Interviewer: One aromatic side chain stands out on the binding face of this target, a lone phenylalanine among small and aliphatic neighbours. The target is the N-terminal domain of a bacteriophage CI repressor protein from Xanthomonadaceae, and the binder is a helical miniprotein of 83 residues. Here are the two starting sequences.
Target: MREFDRQLLRLKEALGILDDQDVATTLGMTKAAFSARKTRGVFPEDKLASLAVRRPELKLDVGYVMTGKRQELERRLAAIRTATDIAARTTDDQTALNDVQGLVFNALVAQLSNEEQLLVANFRQANPQGRTAILATAAAVAASSTQGSAK
Starting binder: SSPEAEKLAKELGRLEFKALKVFIKVDIKLKKEGATESQKSVLDEMMDKINLLPYVARTGNVEAAKELIKQMEKAIKELEEML

Here is the predicted structure of the unmutated complex.
């Protein structure tokens, strides 16, 4: 079964729709346009995202339709709620609370790898001069690696 | 993508940060004080919009991005009023 067919099945289940024509209409697509996407195996993510914006009452999980993974969304929500539970119990200091919010945002929204998270943590610990040096080094290494790979 | 789509994608990113900050503050406050069902619904709806941002931004759909920006701005204001 192609990934397109899995994506279509998940969308039909989410909408309570059985027919491809009704899916196409709901996405704001002609029958012919949807059929062309189905033939190519390229799911119309732009139409899916637009539908979710137009119809927020549907509670359409675009990530789940596209990937089949609900655990990623649930993990993000649980991590945010755990961090806010800790903040609610631990401090009345608004500055400390804002710092926890920043850490939650970086860890959850950016979805960084372990190495990327370590880099951000080291950057945040650095003084202003150190932060400038880290940024300059990263830019220089990235530029050098890109030029080297072109050979 | 068009210059307008790139501008809107940047605005969505700025709103995402703002939305997360206010969401976290409200969620903490309501955990301390108790939340009504309406307040819980507003928090859930905000999280739904935050999760939708990457999909709207990467498609370059200008109309969808404009609409999501309006929805985010309204939801942020609604949450700020709970503080």
């Amino acid at each position: 079964m192609r990934e397109f067919d899995r994506q279509l099945l998940r969308l039909k289940e989410a909408l309570g729709i059985l027919d491809d024509q009704d899916v196409a209409t709901t996405l704001g697509m002609t029958k012919a346009a949807f059929s062309a996407r189905k033939t190519r195996g390229v799911f119309p993510e732009d139409k899916l995202a637009s539908l979710a914006v137009r119809r927020p009452e549907l509670k359409l999980d675009v990530g789940y339709v596209m990937t089949g993974k609900r655990q990623e969304l649930e993990r993000r929500l649980a991590a945010i709620r755990t961090a806010t539970d800790i903040a609610a119990r631990t401090t009345d200091d608004q500055t400390a609370l804002n710092d926890v919010q920043g850490l939650v945002f970086n860890a959850l929204v950016a979805q960084l790898s372990n190495e990327e998270q370590l880099l951000v943590a080291n950057f945040r610990q650095a003084n202003p001069q150190g932060r400038t040096a880290i940024l300059a080094t990263a830019a220089a290494v990235a530029a050098s690696s890109t030029q080297g790979s072109a050979k | 993508s068009s210059p307008e789509a790139e501008k809107l994608a940047k605005e969505l990113g700025r709103l995402e940060f703002k939305a997360l900050k206010v969401f976290i503050k409200v969620d903490i406050k309501l955990k301390k004080e108790g939340a009504t069902e309406s307040q819980k619904s507003v928090l859930d709806e905000m999280m739904d919009k935050i999760n939708l941002l990457p999909y709207v931004a990467r498609t370059g759909n200008v109309e969808a991005a404009k609409e999501l920006i309006k929805q985010m701005e309204k939801a942020i204001k609604e949450l700020e009023e709970m503080l």
What meets that phenylalanine, and what surrounds it?

Designer: It is the target's Phe105, and the binder's Phe17, on helix 1, packs against it. Further along helix 1, Ile24 sits on the target's Gln101 and Val104, while Asp27 and Lys31 reach the target's Thr84 and Asp85. Binder helix 2 lays Leu52 and Tyr55 over a greasy patch around the target's Val53 and Val62, and helix 3 adds Leu68 and Gln71 at Val53. No binding measurement stands behind any of this; the structures and the outcomes alike are computed. Each trial makes substitutions in the template, the best design so far, and a predicted improvement becomes the new template.

Interviewer: Trial 1 pairs K31H on helix 1 with L52K on helix 2. Do they weaken or strengthen binding to the target?

Designer: They weaken it, by a large margin in the prediction, so the template stays. Lys31 hydrogen-bonds to the target's Thr84 and forms a salt bridge with its Asp85, while Leu52 packs on the target's Ala52, Val53 and Val62. With both changed, the model finds no trustworthy placement for the binder. A likely reason is that L52K pushes a charge into an oily patch, though the pair can't be separated.

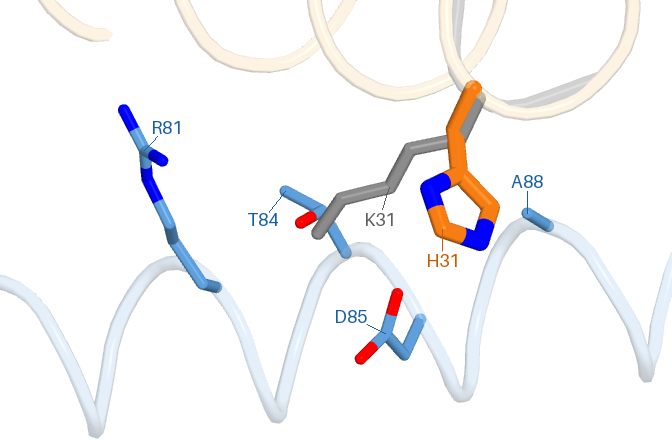
K31H near the target's Arg81, Thr84, Asp85 and Ala88, with the old side chain in gray, the new one in orange and the target's residues in blue. Only one of the repeated predictions is pictured each time, with dashes for its possible hydrogen bonds; the text goes by what most predictions agree on, which may be fewer bonds.

Interviewer: Trial 2 is F23W on helix 1 with D44E on helix 2. How does this variant bind the target compared with the template?

Designer: More weakly, the prediction says, and the template is kept. Phe23 packs on the target's Ile80; Trp23 holds no lasting contact with the target. Position 44 has none before or after. Perhaps the bulkier tryptophan doesn't fit where phenylalanine does.

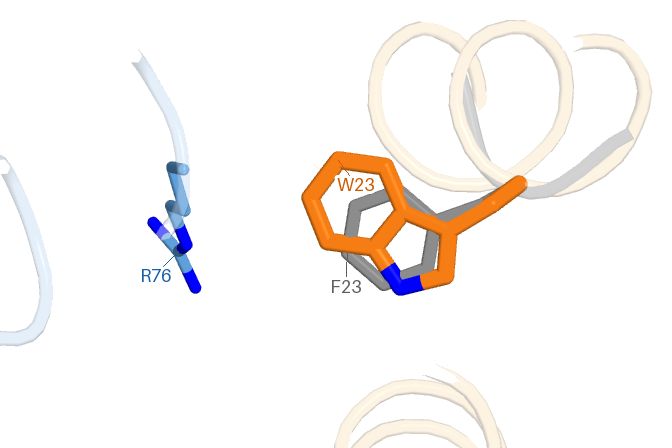
F23W, with the target's Arg76 drawn.

Interviewer: Trial 3 takes K32V on helix 1 and Q71M on helix 3. Harmful or helpful?

Designer: Harmful, apparently, and the predicted loss is large, so neither is carried forward. In the template, Lys32 lies against the target's Ala88, and the side chain of Gln71 hydrogen-bonds to the backbone of the target's Val53. The variant has no dependable modelled pose. Methionine lacks the amide that makes the Gln71 bond, which may contribute, but K32V could matter as much.

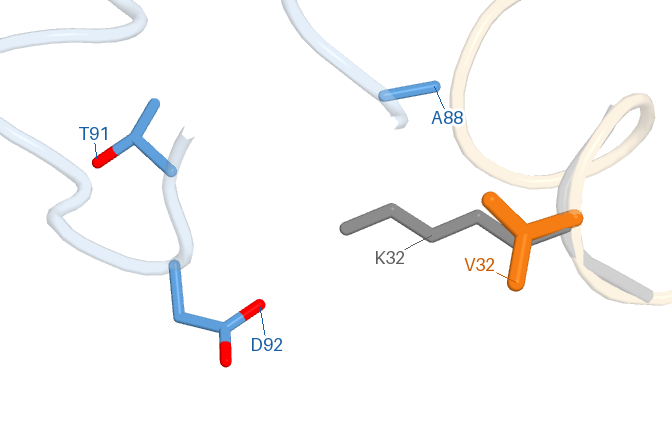
K32V beside the target's Ala88, Thr91 and Asp92.

Interviewer: Trial 4 combines K31Q on helix 1 with E67L on helix 3. What is your best estimate: does the pair strengthen, weaken or preserve binding?

Designer: Weakens it, by this computed estimate, and heavily; the template stands. Lys31 has its hydrogen bond to the target's Thr84 and its salt bridge with Asp85, and Glu67 packs on the target's Val53. Once more the model can't place the variant with confidence. Glutamine is uncharged, so the attraction to Asp85 is probably missed, but the part played by E67L stays unknown.

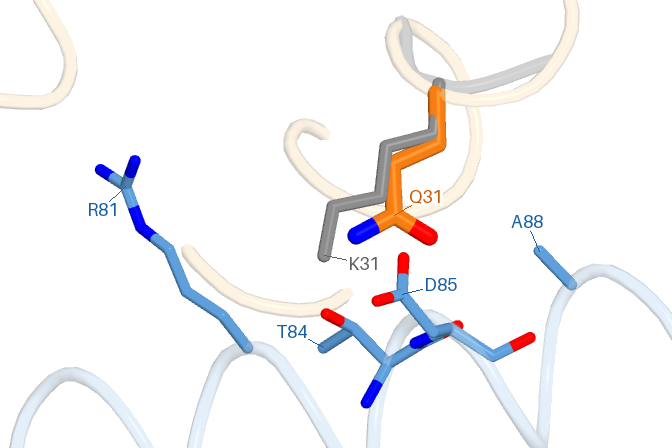
K31Q with the target's Arg81, Thr84, Asp85 and Ala88.

Interviewer: Trial 5 is E16R on helix 1 and L68Q on helix 3. Hypothetically, would they make this binder better or worse at binding the target?

Designer: Much worse, as predicted, and the template is unchanged. Glu16 has no steady contact with the target, whereas Leu68 packs on the target's Val53. The modelled complex of the variant is too uncertain to read. Glutamine is more polar than leucine, a plausible mismatch for a valine, although E16R may share the blame.

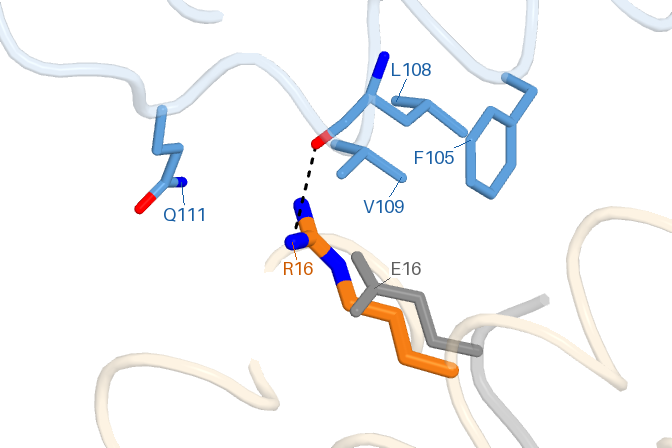
E16R, with the target's Phe105, Leu108, Val109 and Gln111 drawn.

Interviewer: Trial 6 sets K49M on helix 2 alongside Q71Y on helix 3. Is that favourable or unfavourable for binding?

Designer: Unfavourable, and strongly so in the prediction; both are dropped. Lys49 only grazes the target's Pro56, while Gln71 hydrogen-bonds through its side chain to the backbone at Val53. No reliable pose emerges to show what replaces them. Tyrosine is bulkier than glutamine and has no amide, so it may be a poor stand-in there.

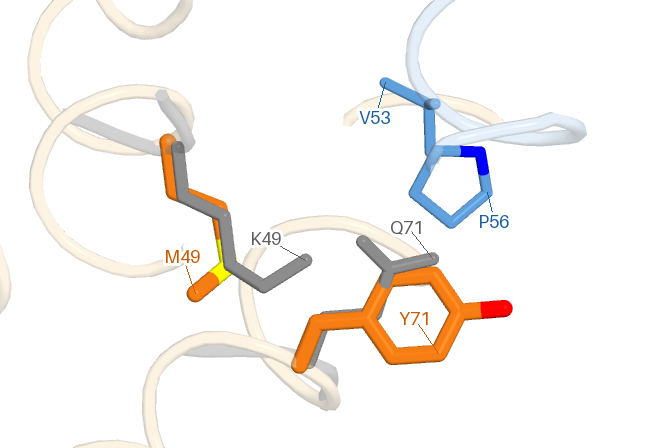
Q71Y and K49M, with the target's Val53 and Pro56.

Interviewer: Trial 7 is F23Q on helix 1 with Y55W on helix 2. Does it weaken or strengthen binding?

Designer: It weakens binding, the model predicts, and the template holds. Gln23 loses the contact with the target's Ile80. Trp55 keeps Val62 and Gly63 and adds the target's Glu45, Met66 and Thr67. Yet the whole pose shifts, and the binder's Phe17 now also touches the target's Ile80, Gln101 and Gly102. More contact at position 55 doesn't bring a better prediction; one possible cause is the loss of a hydrophobic side chain at position 23.

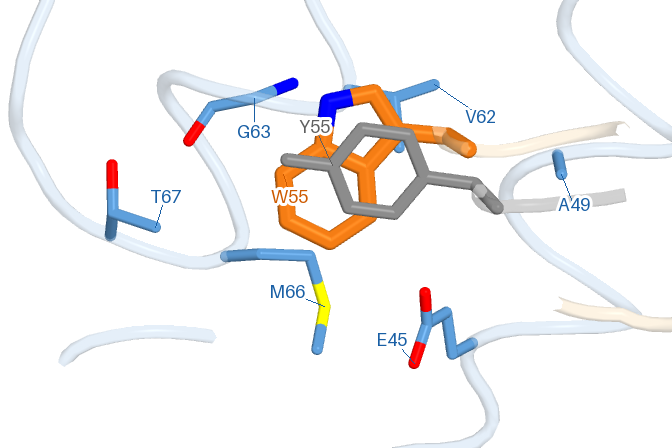
Y55W among the target's Glu45, Ala49, Val62, Gly63, Met66 and Thr67.

Interviewer: Trial 8 brings K25R on helix 1 and A64E on helix 3. How does the variant compare with the template in binding?

Designer: It is predicted to bind far more weakly, so the template remains. Lys25 just brushes the target's Gln101, and Ala64 packs on the target's Ser50. The variant's placement can't be trusted, so its new contacts are unknown. Glutamate is much larger than alanine and may crowd the surface near Ser50, but the trial doesn't isolate it.

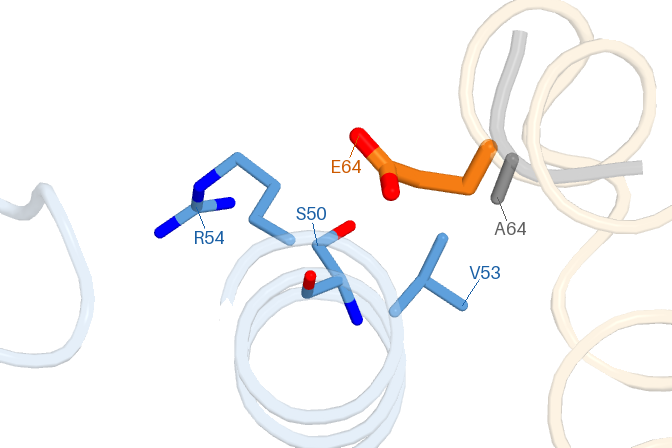
A64E close to the target's Ser50, Val53 and Arg54.

Interviewer: Trial 9 is K31S on helix 1 with R58K on helix 2. Harmful or helpful?

Designer: Harmful, apparently, in the prediction, and neither is kept. Lys58 preserves the salt bridge that Arg58 makes with the target's Glu45. Ser31, by contrast, has no lasting contact, so the links to the target's Thr84 and Asp85 are gone. Serine is short and uncharged, which probably explains that loss. The contacts point towards position 31 without proving it.

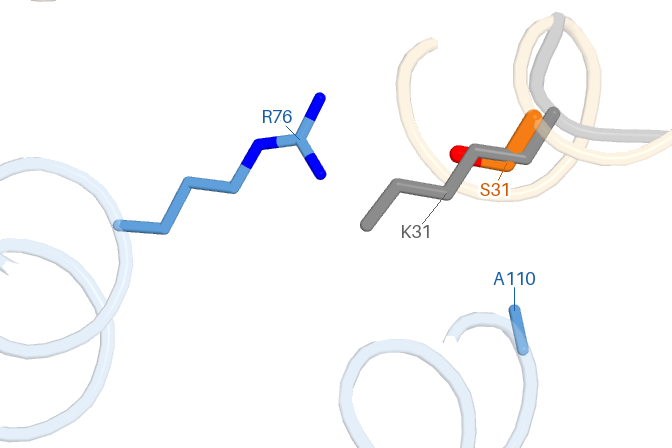
K31S, with the target's Arg76 and Ala110 drawn.

Interviewer: Trial 10 is Y55F with T59S, both on helix 2. Would you estimate that they strengthen, weaken or preserve binding?

Designer: Strengthen, by this computed estimate, and plainly. Both substitutions enter the new template. Phe55 still packs on the target's Val62 and Gly63, and Ser59 still meets its Asp46. The one gain is elsewhere, where the binder's Leu20 reaches the target's Leu108. The contacts at the two changed positions don't explain the improvement, and nothing says which substitution brings it.

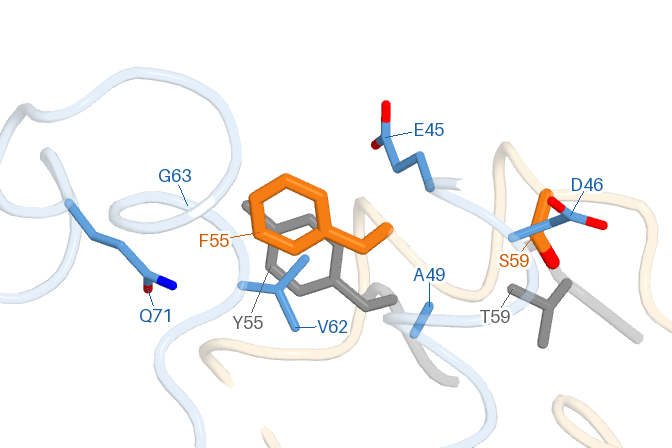
Y55F and T59S with the target's Glu45, Asp46, Ala49, Val62, Gly63 and Gln71.

Interviewer: Trial 11 adds N51K on helix 2 and N61D in the loop after it. Hypothetically, better or worse?

Designer: Better, and by a large predicted margin, so both join the template. Asn51 packs on the target's Leu73; Lys51 moves to the target's Glu74 and Leu77. A positive charge beside a glutamate is a sensible match, which may be part of the gain. Position 61 grazes the target's Ser50 before and after. On helix 1, Phe17 and Leu20 now pack on the target's Val109 and Lys21 on its Phe105, while Leu20 leaves Leu108 and Lys31 no longer packs on Thr84. The local contacts favour N51K as the source, but N61D isn't ruled out.

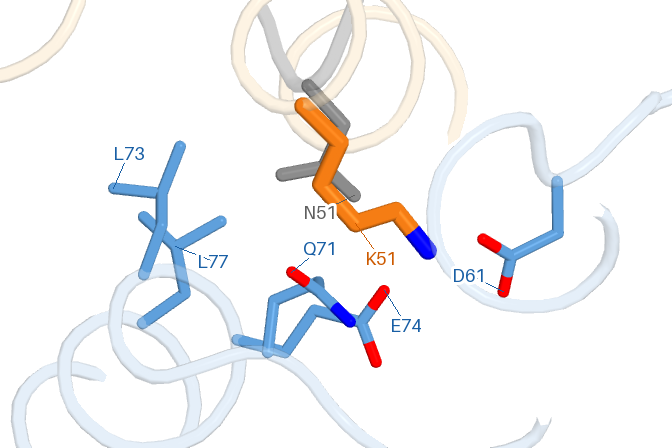
N51K near the target's Asp61, Gln71, Leu73, Glu74 and Leu77.

Interviewer: Trial 12 is F55V on helix 2 with A64R on helix 3. Favourable or unfavourable?

Designer: Unfavourable, with a large predicted loss; the template stays as it is. Phe55 packs on the target's Glu45, Val62 and Gly63. Val55 merely skims its Ala49, Ala52 and Val53. Arg64 swaps Ser50 for Val53, and the neighbouring Leu52 loses the target's Ala52 and Val62. A few contacts appear elsewhere, including Phe23 on Ile80, without rescuing the prediction. Valine is probably too small to fill phenylalanine's place, though A64R may also do damage.

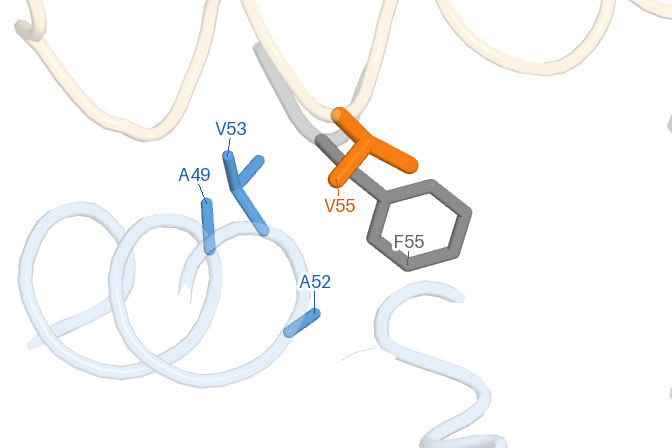
F55V with the target's Ala49, Ala52 and Val53.

Interviewer: Trial 13 changes two neighbours on helix 2, K51Y and L52F. Do they weaken or strengthen binding?

Designer: They weaken it greatly, according to the prediction, and are left out. Lys51 packs on the target's Glu74 and Leu77, and Leu52 on its Ala52 and Val62. The model offers no firm pose for the pair. Tyrosine gives up the positive charge beside Glu74, a possible factor, but the larger ring at position 52 could be just as costly.

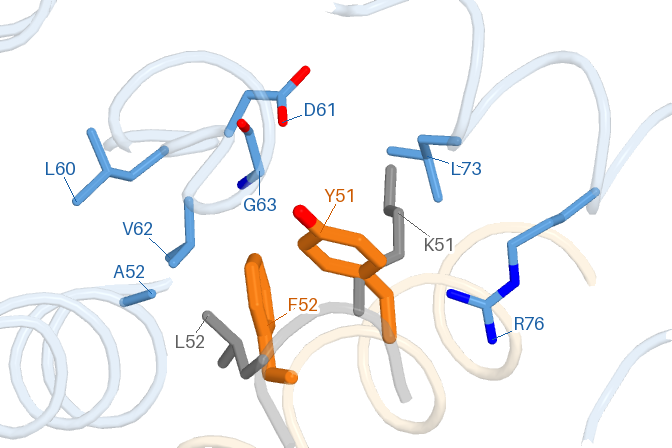
K51Y and L52F around the target's Ala52, Leu60, Asp61, Val62, Gly63, Leu73 and Arg76.

Interviewer: Trial 14 is D44E with F55Y, both on helix 2. How does the variant bind compared with the template?

Designer: Just about as the template does, in the prediction, so the template isn't replaced. Glu44 keeps the salt bridge that Asp44 makes with the target's Arg81, as fits its equal charge. Tyr55 touches the same Glu45, Val62 and Gly63 as Phe55, and Phe23 picks up the target's Ile80.

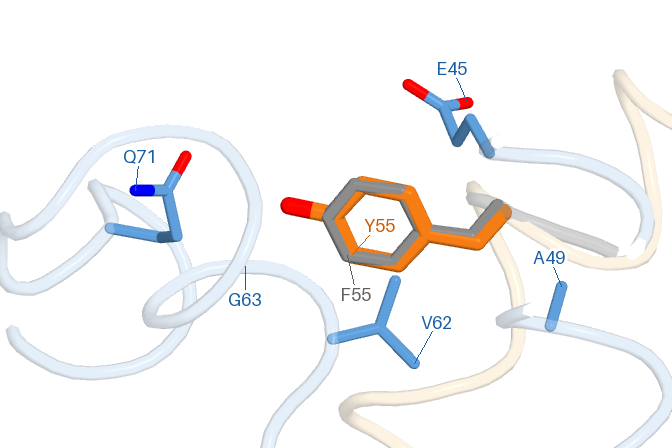
F55Y beside the target's Glu45, Ala49, Val62, Gly63 and Gln71.

Interviewer: Trial 15 is V22A on helix 1 and F55S on helix 2. Harmful or helpful?

Designer: Harmful, apparently, and the predicted drop is large; the template stands. Position 22 has no steady target contact either way. Ser55 keeps the target's Val62 but loses Glu45 and Gly63, while Leu52 trades Val62 for Val53. Serine is small and polar where an aromatic ring was, the likeliest cause, although V22A could still have an indirect effect.

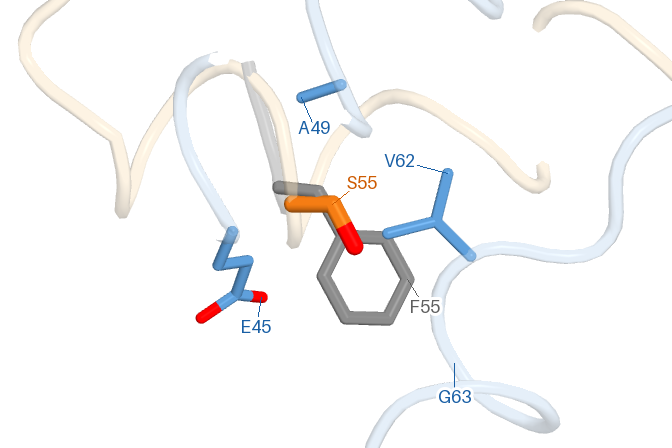
F55S with the target's Glu45, Ala49, Val62 and Gly63.

Interviewer: Trial 16 is I24L on helix 1 with D44F on helix 2. What is your best estimate for binding?

Designer: It weakens, by this computed estimate, and neither is adopted. Ile24 packs on the target's Ile80, Gln101, Val104 and Phe105; Leu24 only skims its Leu77, Ile80 and Arg81. Phe44 has no charge to pair with the target's Arg81, so that salt bridge goes, a probable part of the loss. The pose also shifts, and Phe17, Leu20 and Lys21 give up their contacts with the target's Val109 and Phe105.

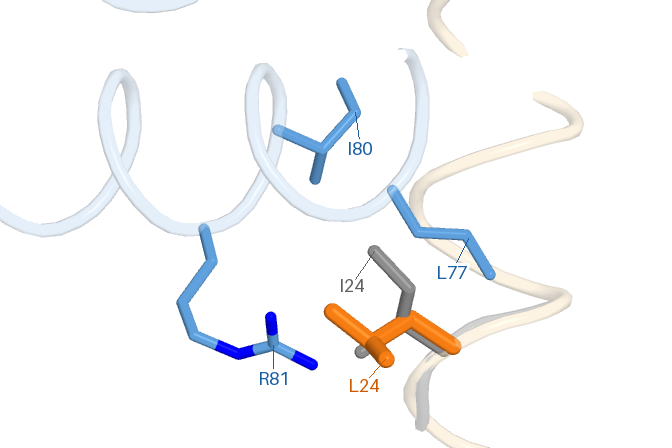
I24L with the target's Leu77, Ile80 and Arg81.

Interviewer: Where does that leave the template?

Designer: It is the design from Trial 11, carrying Y55F, T59S, N51K and N61D, and it is predicted to bind far better than the starting binder.
Final binder: SSPEAEKLAKELGRLEFKALKVFIKVDIKLKKEGATESQKSVLDEMMDKIKLLPFVARSGDVEAAKELIKQMEKAIKELEEML

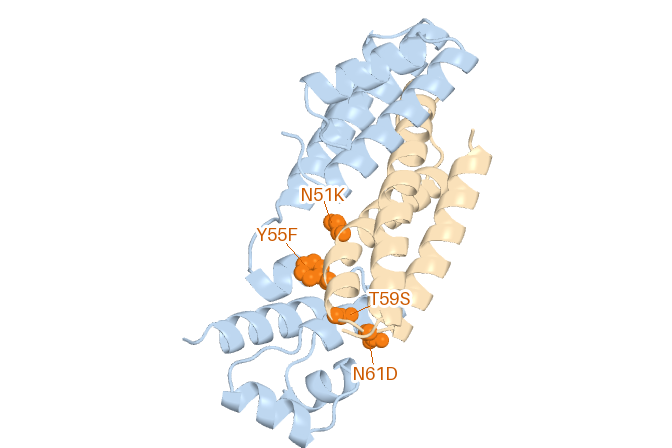
The whole final complex, with the target in pale blue, the binder in pale orange and the side chains that differ from the start as orange spheres.

Interviewer: What does this target want from a binder?

Designer: The predictions favour a hydrophobic helix 1 face, with Phe17, Leu20 and Ile24 gathered around the target's Phe105, Val104 and Val109. Further along, they favour lysine at position 31, near the target's Thr84 and Asp85: histidine, glutamine and serine all do worse there, each with a partner substitution. Lys32, beside the target's Ala88 and Asp92, also looks worth keeping.

On helix 2, position 55 wants a flat aromatic ring. Phenylalanine and tyrosine both serve, while the variants with valine or serine fall far behind and the one with tryptophan also loses. Leucine suits position 52, where lysine and phenylalanine each appear in a failed pair. An acidic residue at 44 can pair with the target's Arg81, and lysine at 51 suits its Glu74 and Leu77.

On helix 3, the predictions favour a small residue at 64, leucine at 68 and glutamine at 71. What to avoid is polarity or charge in the patch around the target's Val53 and Val62, bulk beside its Ser50, and the loss of charges that face its Asp85 or Arg81. Most of these lessons come from paired substitutions, so they are leanings to test one at a time.